Substitutions in a nanobody directed at MJ0553

The target is the acylphosphatase-like domain of protein MJ0553 from Methanocaldococcus jannaschii.

Target sequence: TYELIIYGRVQHVGFRDRIEHIGRGLGISGVVYNHKDGTVRILANFDDEEIKELFKKSIKALEKKDKLIKIEKIEEKELNAYIEFPEGISRLSSDDILE

Starting nanobody, numbered sequentially along the chain: QVQLVESGGGLVQPGGSLRLSCAASGFPSGEFSRTYMGWFRQAPGQGLEAVAAINPDGRIKYYADSVKGRFTISRDNSKNTLYLQMNSLRAEDTAVYYCAALKALLAILTLSALYWGQGTLVTVSS

Predicted complex (target, then binder):
């Protein structure tokens, strides 16, 4: 399972909804949420490296489609953990605090 | 006062199975079903290790790599009960297993819990 950390103007600009759409189109299971540090975080499983890279590329392309979105950096971290998610990527509610 | 009481431990041969239960009491009405839960274990002479965790509705589950594919965490919110199904047990699974109430799913990775059970011993030996 991977954690993606997205820096920039990414909260309160409809970004999570767009990520949900992209992830469902690619068959990715996971969760997306706003972090208290201003980043958007994604926990997800990927079938292979190609799907992961396509997901990141598709997210980065949102900046060109929406002037409110600015992506300064996308970091990735492989967790030494396996997390099972329901099928499809979804928003994590504030009541489902991961940290 | 919240209490977590584990049961189902015992002696089992390698390759065998056990199902642990954790009965929760003392939660305010409806609060168990809004609580993240998990299992930790501690082998003799070893530090505490995360095993598995589960979100309130039971759909998001964490497993340590060492137990992935062999253990299944589940919950029954109508009975305020957490479960751990342990299959294909190995000698290295020998430990005291602790039920825990968690603040969040990934609190399992920081070995942090709101409430702890007393533990139940699982021994896997020929």
């Amino acid at each position: 399972t991977y954690e993606l950390i997205i820096y920039g103007r990414v909260q309160h600009v409809g970004f999570r909804d767009r990520i949900e759409h992209i992830g469902r189109g690619l068959g990715i299971s996971g969760v997306v949420y706003n972090h208290k540090d201003g980043t958007v975080r994604i926990l997800a499983n990927f079938d292979d490296e190609e799907i992961k890279e396509l997901f990141k590329k598709s997210i980065k392309a949102l900046e060109k489609k929406d002037k409110l979105i600015k992506i300064e950096k996308i970091e990735e971290k492989e967790l030494n953990a396996y997390i099972e998610f329901p099928e499809g990527i979804s928003r994590l509610s504030s009541d489902d605090i991961l940290e | 006062q919240v209490q977590l009481v584990e049961s189902g431990g015992g002696l089992v041969q390698p390759g065998g199975s056990l199902r642990l239960s954790c009965a929760a009491s003392g939660f305010p009405s409806g609060e168990f079903s809004r609580t993240y839960m998990g299992w930790f274990r501690q082998a003799p002479g070893q530090g505490l290790e995360a095993v598995a965790a589960i979100n309130p509705d039971g759909r998001i589950k964490y497993y340590a790599d060492s137990v992935k594919g062999r253990f299944t965490i589940s919950r029954d919110n109508s009975k305020n009960t957490l479960y751990l199904q342990m299959n294909s047990l190995r000698a290295e699974d020998t430990a005291v297993y602790y039920c825990a109430a968690l603040k969040a799913l990934l609190a399992i990775l920081t070995l942090s819990a709101l409430y702890w059970g007393q533990g139940t011993l699982v021994t896997v030996s020929s």

All structures here are predicted, and the binding outcomes are computed from them rather than measured.

The first round puts methionine in place of Ile60 in the binder's CDR2 loop and glycine in place of Ala104 in CDR3. Neither old residue has assignable contacts, because the starting design cannot be placed reliably on the target. With these substitutions, the binder is expected to bind far more tightly, and this design becomes the incumbent, the best so far. Met60 rests against target Pro86, and Gly104 forms a backbone hydrogen bond with target Leu98. A flexible hydrophobic side chain and a less crowded backbone may help the loops settle, but this round cannot divide the credit.

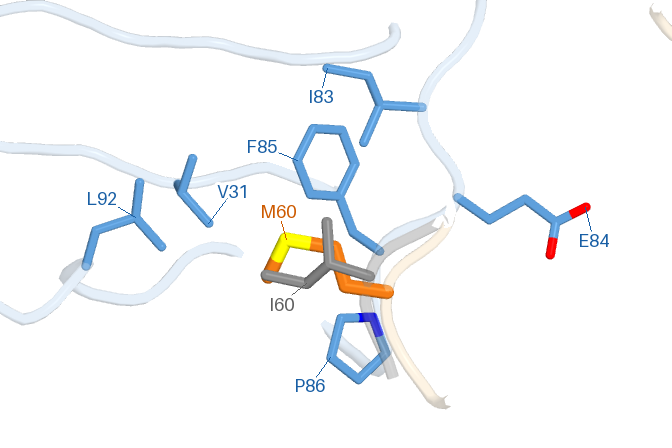
Methionine (orange) in place of binder Ile60 (gray), with target residues including Ile83, Phe85, Pro86 and Leu92 in blue. In every panel, a dashed line is a polar contact in that particular model; the discussion ignores those that don't recur across predictions.

Round two tests glycine in place of Ser112, a CDR3 residue that only grazes target Glu99. When this substitution is modeled, the complex is essentially unaffected, and the incumbent stays. Gly112 has no lasting contact, while binder Ala107 gains a backbone hydrogen bond with target Leu98 and binder Arg59 leaves target Pro86. The serine side chain appears to contribute little.

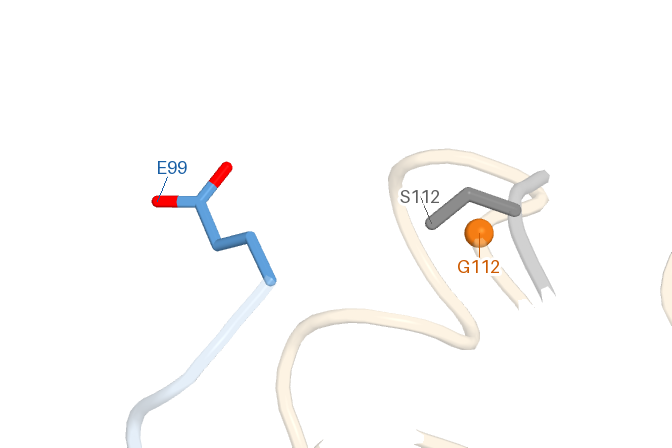
Glycine in place of binder Ser112, with target Glu99.

Round three combines glutamate in place of Lys61 in CDR2 with histidine in place of Lys103 in CDR3. Lys61 lies against target Glu84 and pairs with its backbone, while Lys103 contacts target Leu98 and Glu99. The pair is notable because it greatly impairs predicted binding, and it is dropped. Glu61 keeps the backbone bond and reaches target Pro86, but brings a negative charge close to Glu84. His103 only brushes target Ile97 and Glu99. The binder shifts, losing contacts that include the backbone bond from its Tyr63 to target Tyr82. Removing two positive charges beside target glutamates is a plausible cause, though neither substitution is isolated.

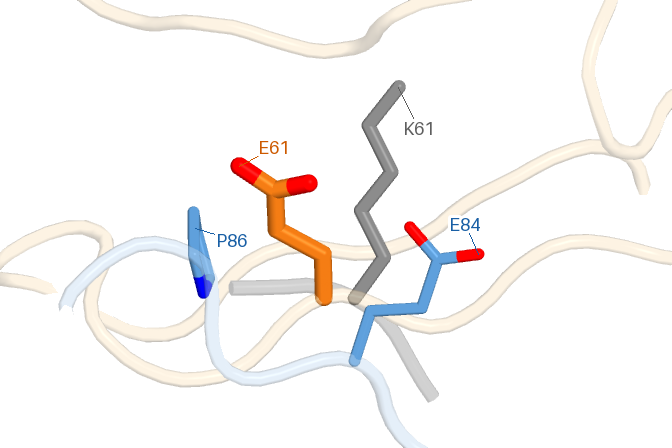
Glutamate in place of binder Lys61, with target Glu84 and Pro86.

Round four introduces only tyrosine in place of Lys103, the residue lying along target Leu98 and Glu99. With tyrosine here, the binder is expected to bind less tightly, so lysine stays. Tyr103 touches the same two residues, binder Met60 adds target Leu92, and binder Ala107 bonds to the Leu98 backbone. Since packing is preserved, the loss may reflect the missing positive charge near Glu99.

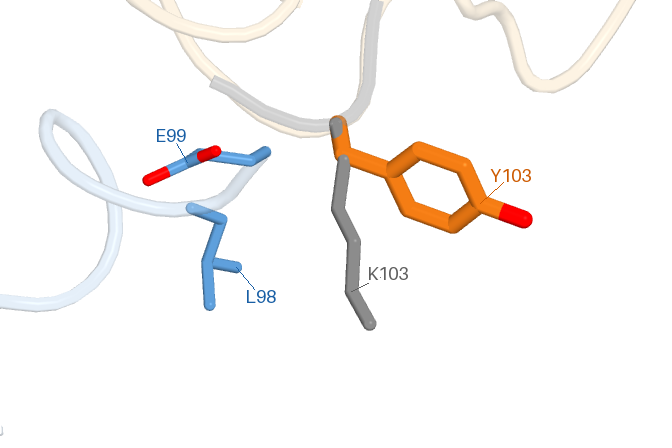
Tyrosine in place of binder Lys103, with target Leu98 and Glu99.

Round five puts phenylalanine in place of Leu105, a CDR3 residue whose backbone hydrogen-bonds to that of target Asp96. When this substitution is modeled, the complex is stabilized, and the variant becomes the incumbent. Phe105 retains the bond and also packs against target Ile83. The larger ring probably covers hydrophobic surface that leucine does not reach.

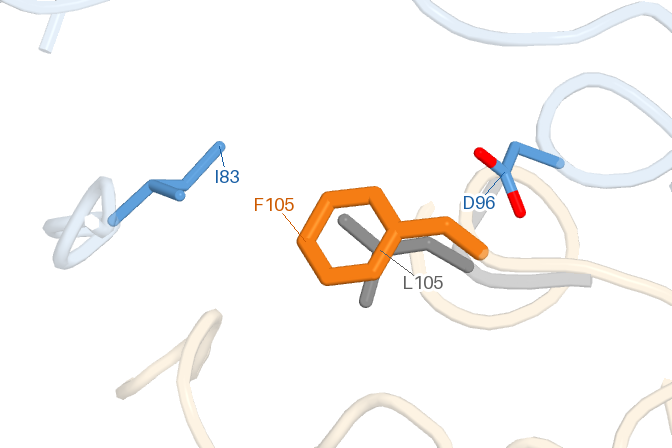
Phenylalanine in place of binder Leu105, with target Ile83 and Asp96.

Round six tests arginine in place of Lys103, again beside target Leu98 and Glu99. The substitution is informative because it leaves predicted binding about the same, and the incumbent is kept. Arg103 holds both contacts and adds a hydrogen bond to the Glu99 backbone, while binder Arg59 loses target Pro86. Set against the tyrosine result, this suggests that positive charge matters more here than exact shape.

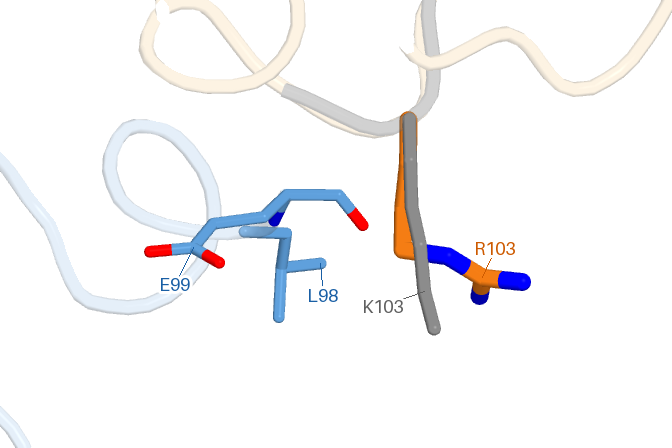
Arginine in place of binder Lys103, with target Leu98 and Glu99.

Round seven introduces valine in place of Tyr62, a CDR2 residue that covers target Ala81 and Ile83. With valine, the binder is expected to bind less tightly, and tyrosine is retained. Val62 reaches only Ile83. Binder Met60 also meets Ile83, but binder Lys103 parts from target Leu98 and Glu99. Valine is probably too short to span this stretch of target strand.

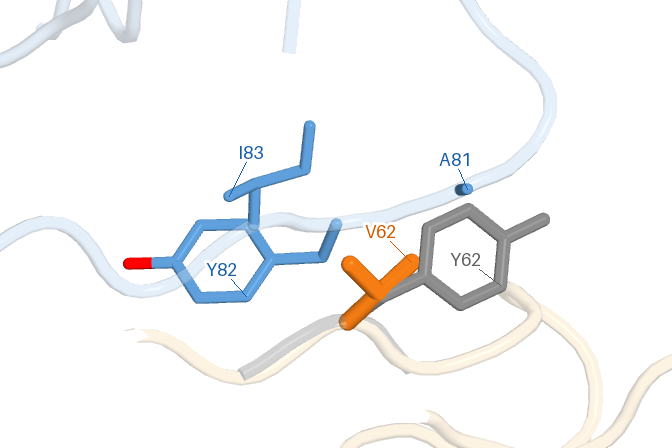
Valine in place of binder Tyr62, with target Ala81, Tyr82 and Ile83.

Round eight puts tyrosine in place of Leu106, which extends from CDR3 to target Tyr33 and Ile97. When it is modeled, the complex is strongly destabilized, and the incumbent stands. Tyr106 keeps Ile97 but trades Tyr33 for target His35 and Glu99, hydrogen-bonding to the histidine. Among other rearrangements, binder Ala107 and Thr110 lose Glu99. The longer, polar-tipped ring seems to fit leucine's hydrophobic site poorly, despite its new bond.

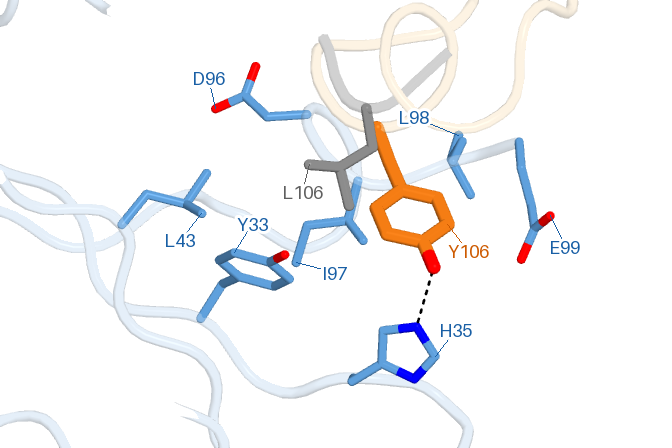
Tyrosine in place of binder Leu106, with target residues including Tyr33, His35, Ile97 and Glu99.

Round nine restores isoleucine in place of Met60 and leucine in place of Phe105. In the incumbent, Met60 touches target Pro86 and Leu92, and Phe105 meets target Ile83 and bonds to the Asp96 backbone. The double reversion merits attention because it greatly impairs predicted binding, and it is discarded. Ile60 contacts target Phe85 and Pro86, while Leu105 keeps the backbone bond but exchanges Ile83 for Leu92. Binder Ala107 and Thr110 lose target Glu99. The loss exceeds the gain from phenylalanine in round five, which hints that methionine also contributes.

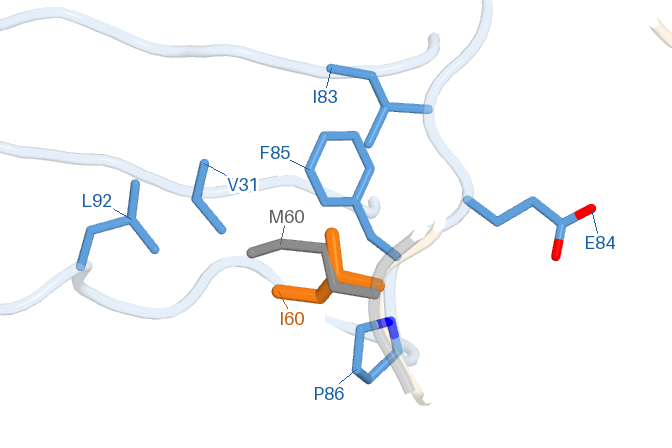
Isoleucine in place of binder Met60, with target residues including Phe85, Pro86 and Leu92.

Round ten tests tyrosine in place of Gly104, the CDR3 residue paired with the backbone of target Leu98. With this substitution, the binder is expected to bind far less tightly, so glycine remains. Tyr104 lies against Leu98 and hydrogen-bonds to its backbone, but the pairing between the two main chains is gone. Neighboring Lys103 loses target Leu98 and Glu99, and binder Met60 moves from target Pro86 to Val31 and Ile83. A bulky side chain likely disturbs the close approach that glycine permits.

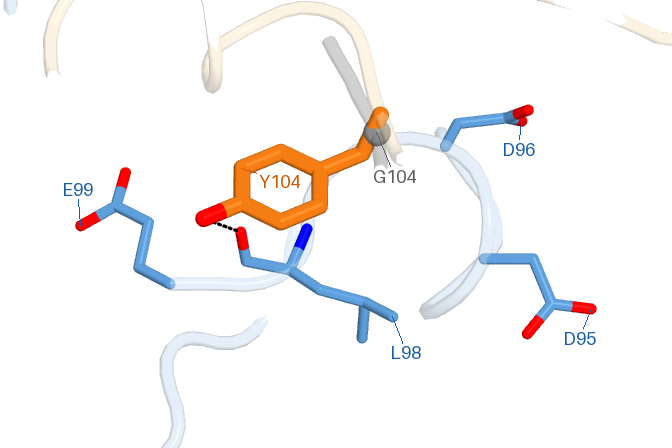
Tyrosine in place of binder Gly104, with target Asp95, Asp96, Leu98 and Glu99.

Round eleven introduces histidine in place of Thr110, a CDR3 residue resting on target Glu99. When it is modeled, the stability of the complex is little changed, and threonine is kept. His110 makes only glancing contact with Glu99, while binder Lys103 replaces its packing on that residue with a salt bridge. These changes may offset each other, or the position may simply matter little.

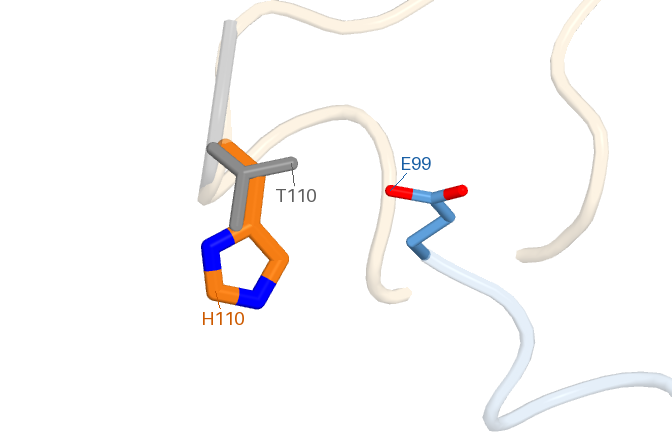
Histidine in place of binder Thr110, with target Glu99.

Round twelve puts lysine in place of Met60, the CDR2 residue against target Pro86 and Leu92. The substitution is instructive because it severely impairs predicted binding, and it is not adopted. The binder no longer has a reliable placement, so no new contacts can be described. Lysine is long and flexible like methionine, which points to the cost of placing a charge on a hydrophobic patch.

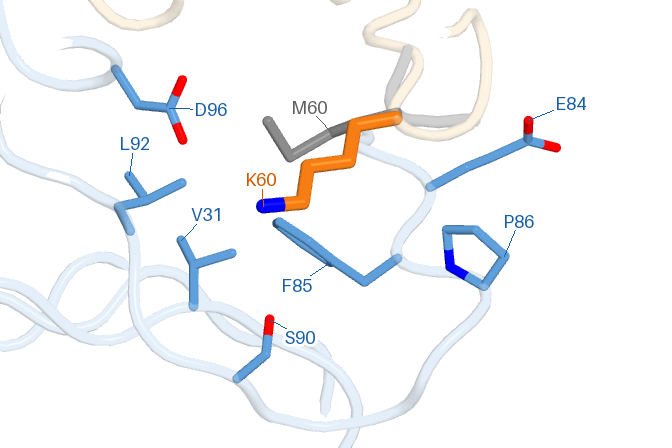
Lysine in place of binder Met60, with target residues including Val31, Phe85, Pro86 and Leu92.

Round thirteen tests asparagine in place of Ala107, a CDR3 residue touching target Glu99. With asparagine, the binder is expected to bind less tightly, and alanine stays. Asn107 only skims target Leu98 and Glu99. Binder Lys103 gains a hydrogen bond to the Glu99 backbone, but both it and Thr110 stop packing on that residue. The larger polar group may keep the loop from lying snugly against the target.

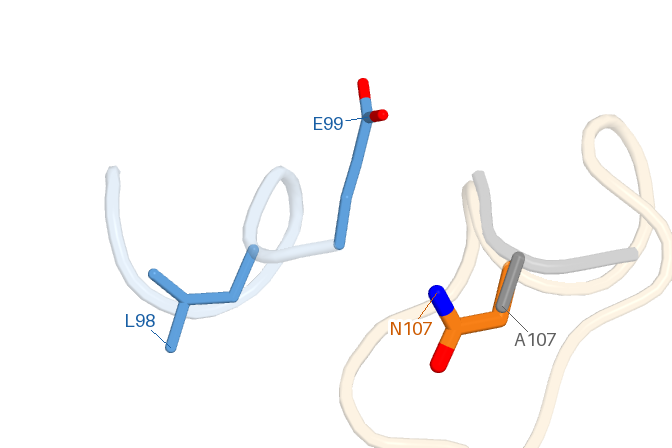
Asparagine in place of binder Ala107, with target Leu98 and Glu99.

Round fourteen introduces glycine in place of Thr110, which contacts target Glu99. When this substitution is modeled, the complex is about as stable as before, and the incumbent is unchanged. Gly110 makes no persistent contact, while binder Phe105 gains target Leu43, binder Leu106 gains Glu99, and binder Met60 leaves target Pro86. With both histidine and glycine tolerated, the threonine contact appears dispensable.

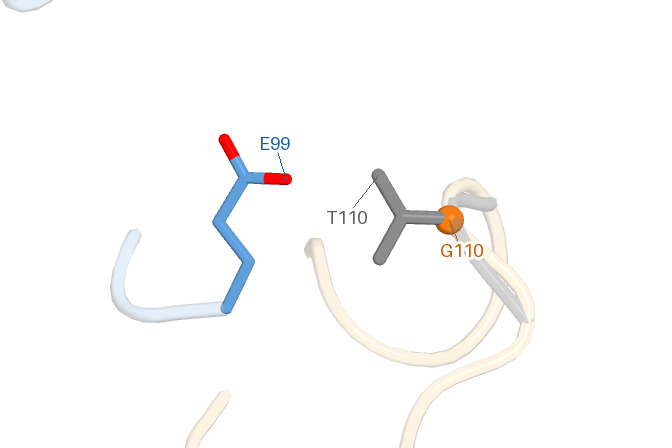
Glycine in place of binder Thr110, with target Glu99.

Round fifteen puts arginine in place of Phe105, which sits on target Ile83 and pairs with the backbone of target Asp96. The substitution is of interest because it sharply impairs predicted binding, and phenylalanine is retained. Arg105 leaves both partners for target Tyr33, Leu92, Ile97 and Glu99, forming a salt bridge with Glu99 and a hydrogen bond to the Ile97 backbone. The binder shifts, and its Tyr36 and Arg59 lose target Asp96 and Pro86, respectively. The charged group probably finds polar partners at the expense of a better overall fit.

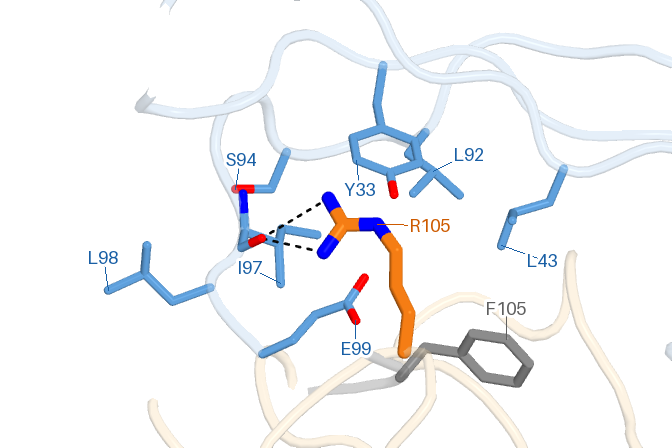
Arginine in place of binder Phe105, with target residues including Tyr33, Leu92, Ile97 and Glu99.

Round sixteen tests serine in place of Tyr36, a CDR1 residue that lies against target Asp96 and hydrogen-bonds to it. With serine, the binder is expected to bind more tightly, and the variant becomes the incumbent. Ser36 hardly reaches Asp96, but binder Phe105 now packs against that residue, and binder Leu106 gains a backbone hydrogen bond with it and a contact with target Leu92. Binder Met60 loses target Pro86. Removing the ring plausibly makes room for closer pairing between CDR3 and the target.

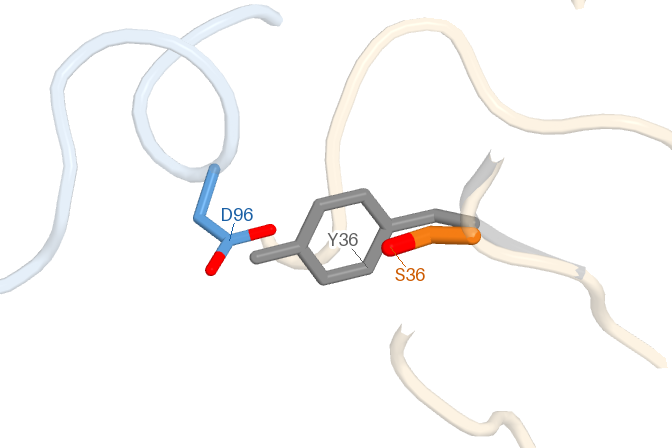
Serine in place of binder Tyr36, with target Asp96.

The best design overall carries Ser36, Met60, Gly104 and Phe105. Its interface is modeled with confidence, and it is predicted to bind far better than the starting nanobody.

Final sequence: QVQLVESGGGLVQPGGSLRLSCAASGFPSGEFSRTSMGWFRQAPGQGLEAVAAINPDGRMKYYADSVKGRFTISRDNSKNTLYLQMNSLRAEDTAVYYCAALKGFLAILTLSALYWGQGTLVTVSS

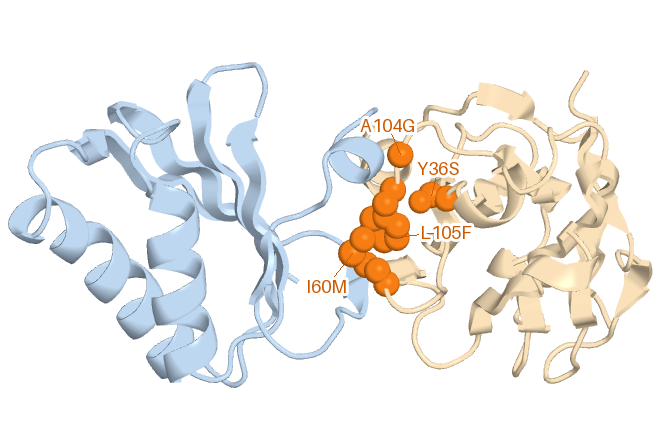
The final complex, with the target in pale blue, the binder in pale orange and the side chains that differ from the start as orange spheres.

The predictions favor a binder that pairs its backbone with two stretches of this target. Binder Lys61 in CDR2 and framework residues Tyr63 and Asp65 bond to target Glu84, Tyr82 and Asn80, respectively. In CDR3, Gly104 bonds to target Leu98, and Phe105 and Leu106 both bond to target Asp96. Hydrophobic packing supports this pairing, with methionine favored at binder position 60 against target Phe85 and Leu92, aromatic rings at 62 and 105 around target Ile83, and leucine at 106 against target Tyr33, Leu92 and Ile97.

The models also prefer small side chains at binder positions 36, 104 and 107 and a positive charge at 103, while 110 and 112 tolerate the substitutions tried. They disfavor a positive charge at 60 or 105, valine at 62, tyrosine at 103, 104 or 106, and possibly an acidic residue at 61. New side-chain hydrogen bonds or salt bridges bring no predicted gain in these rounds when backbone pairing or hydrophobic fit is lost along with them.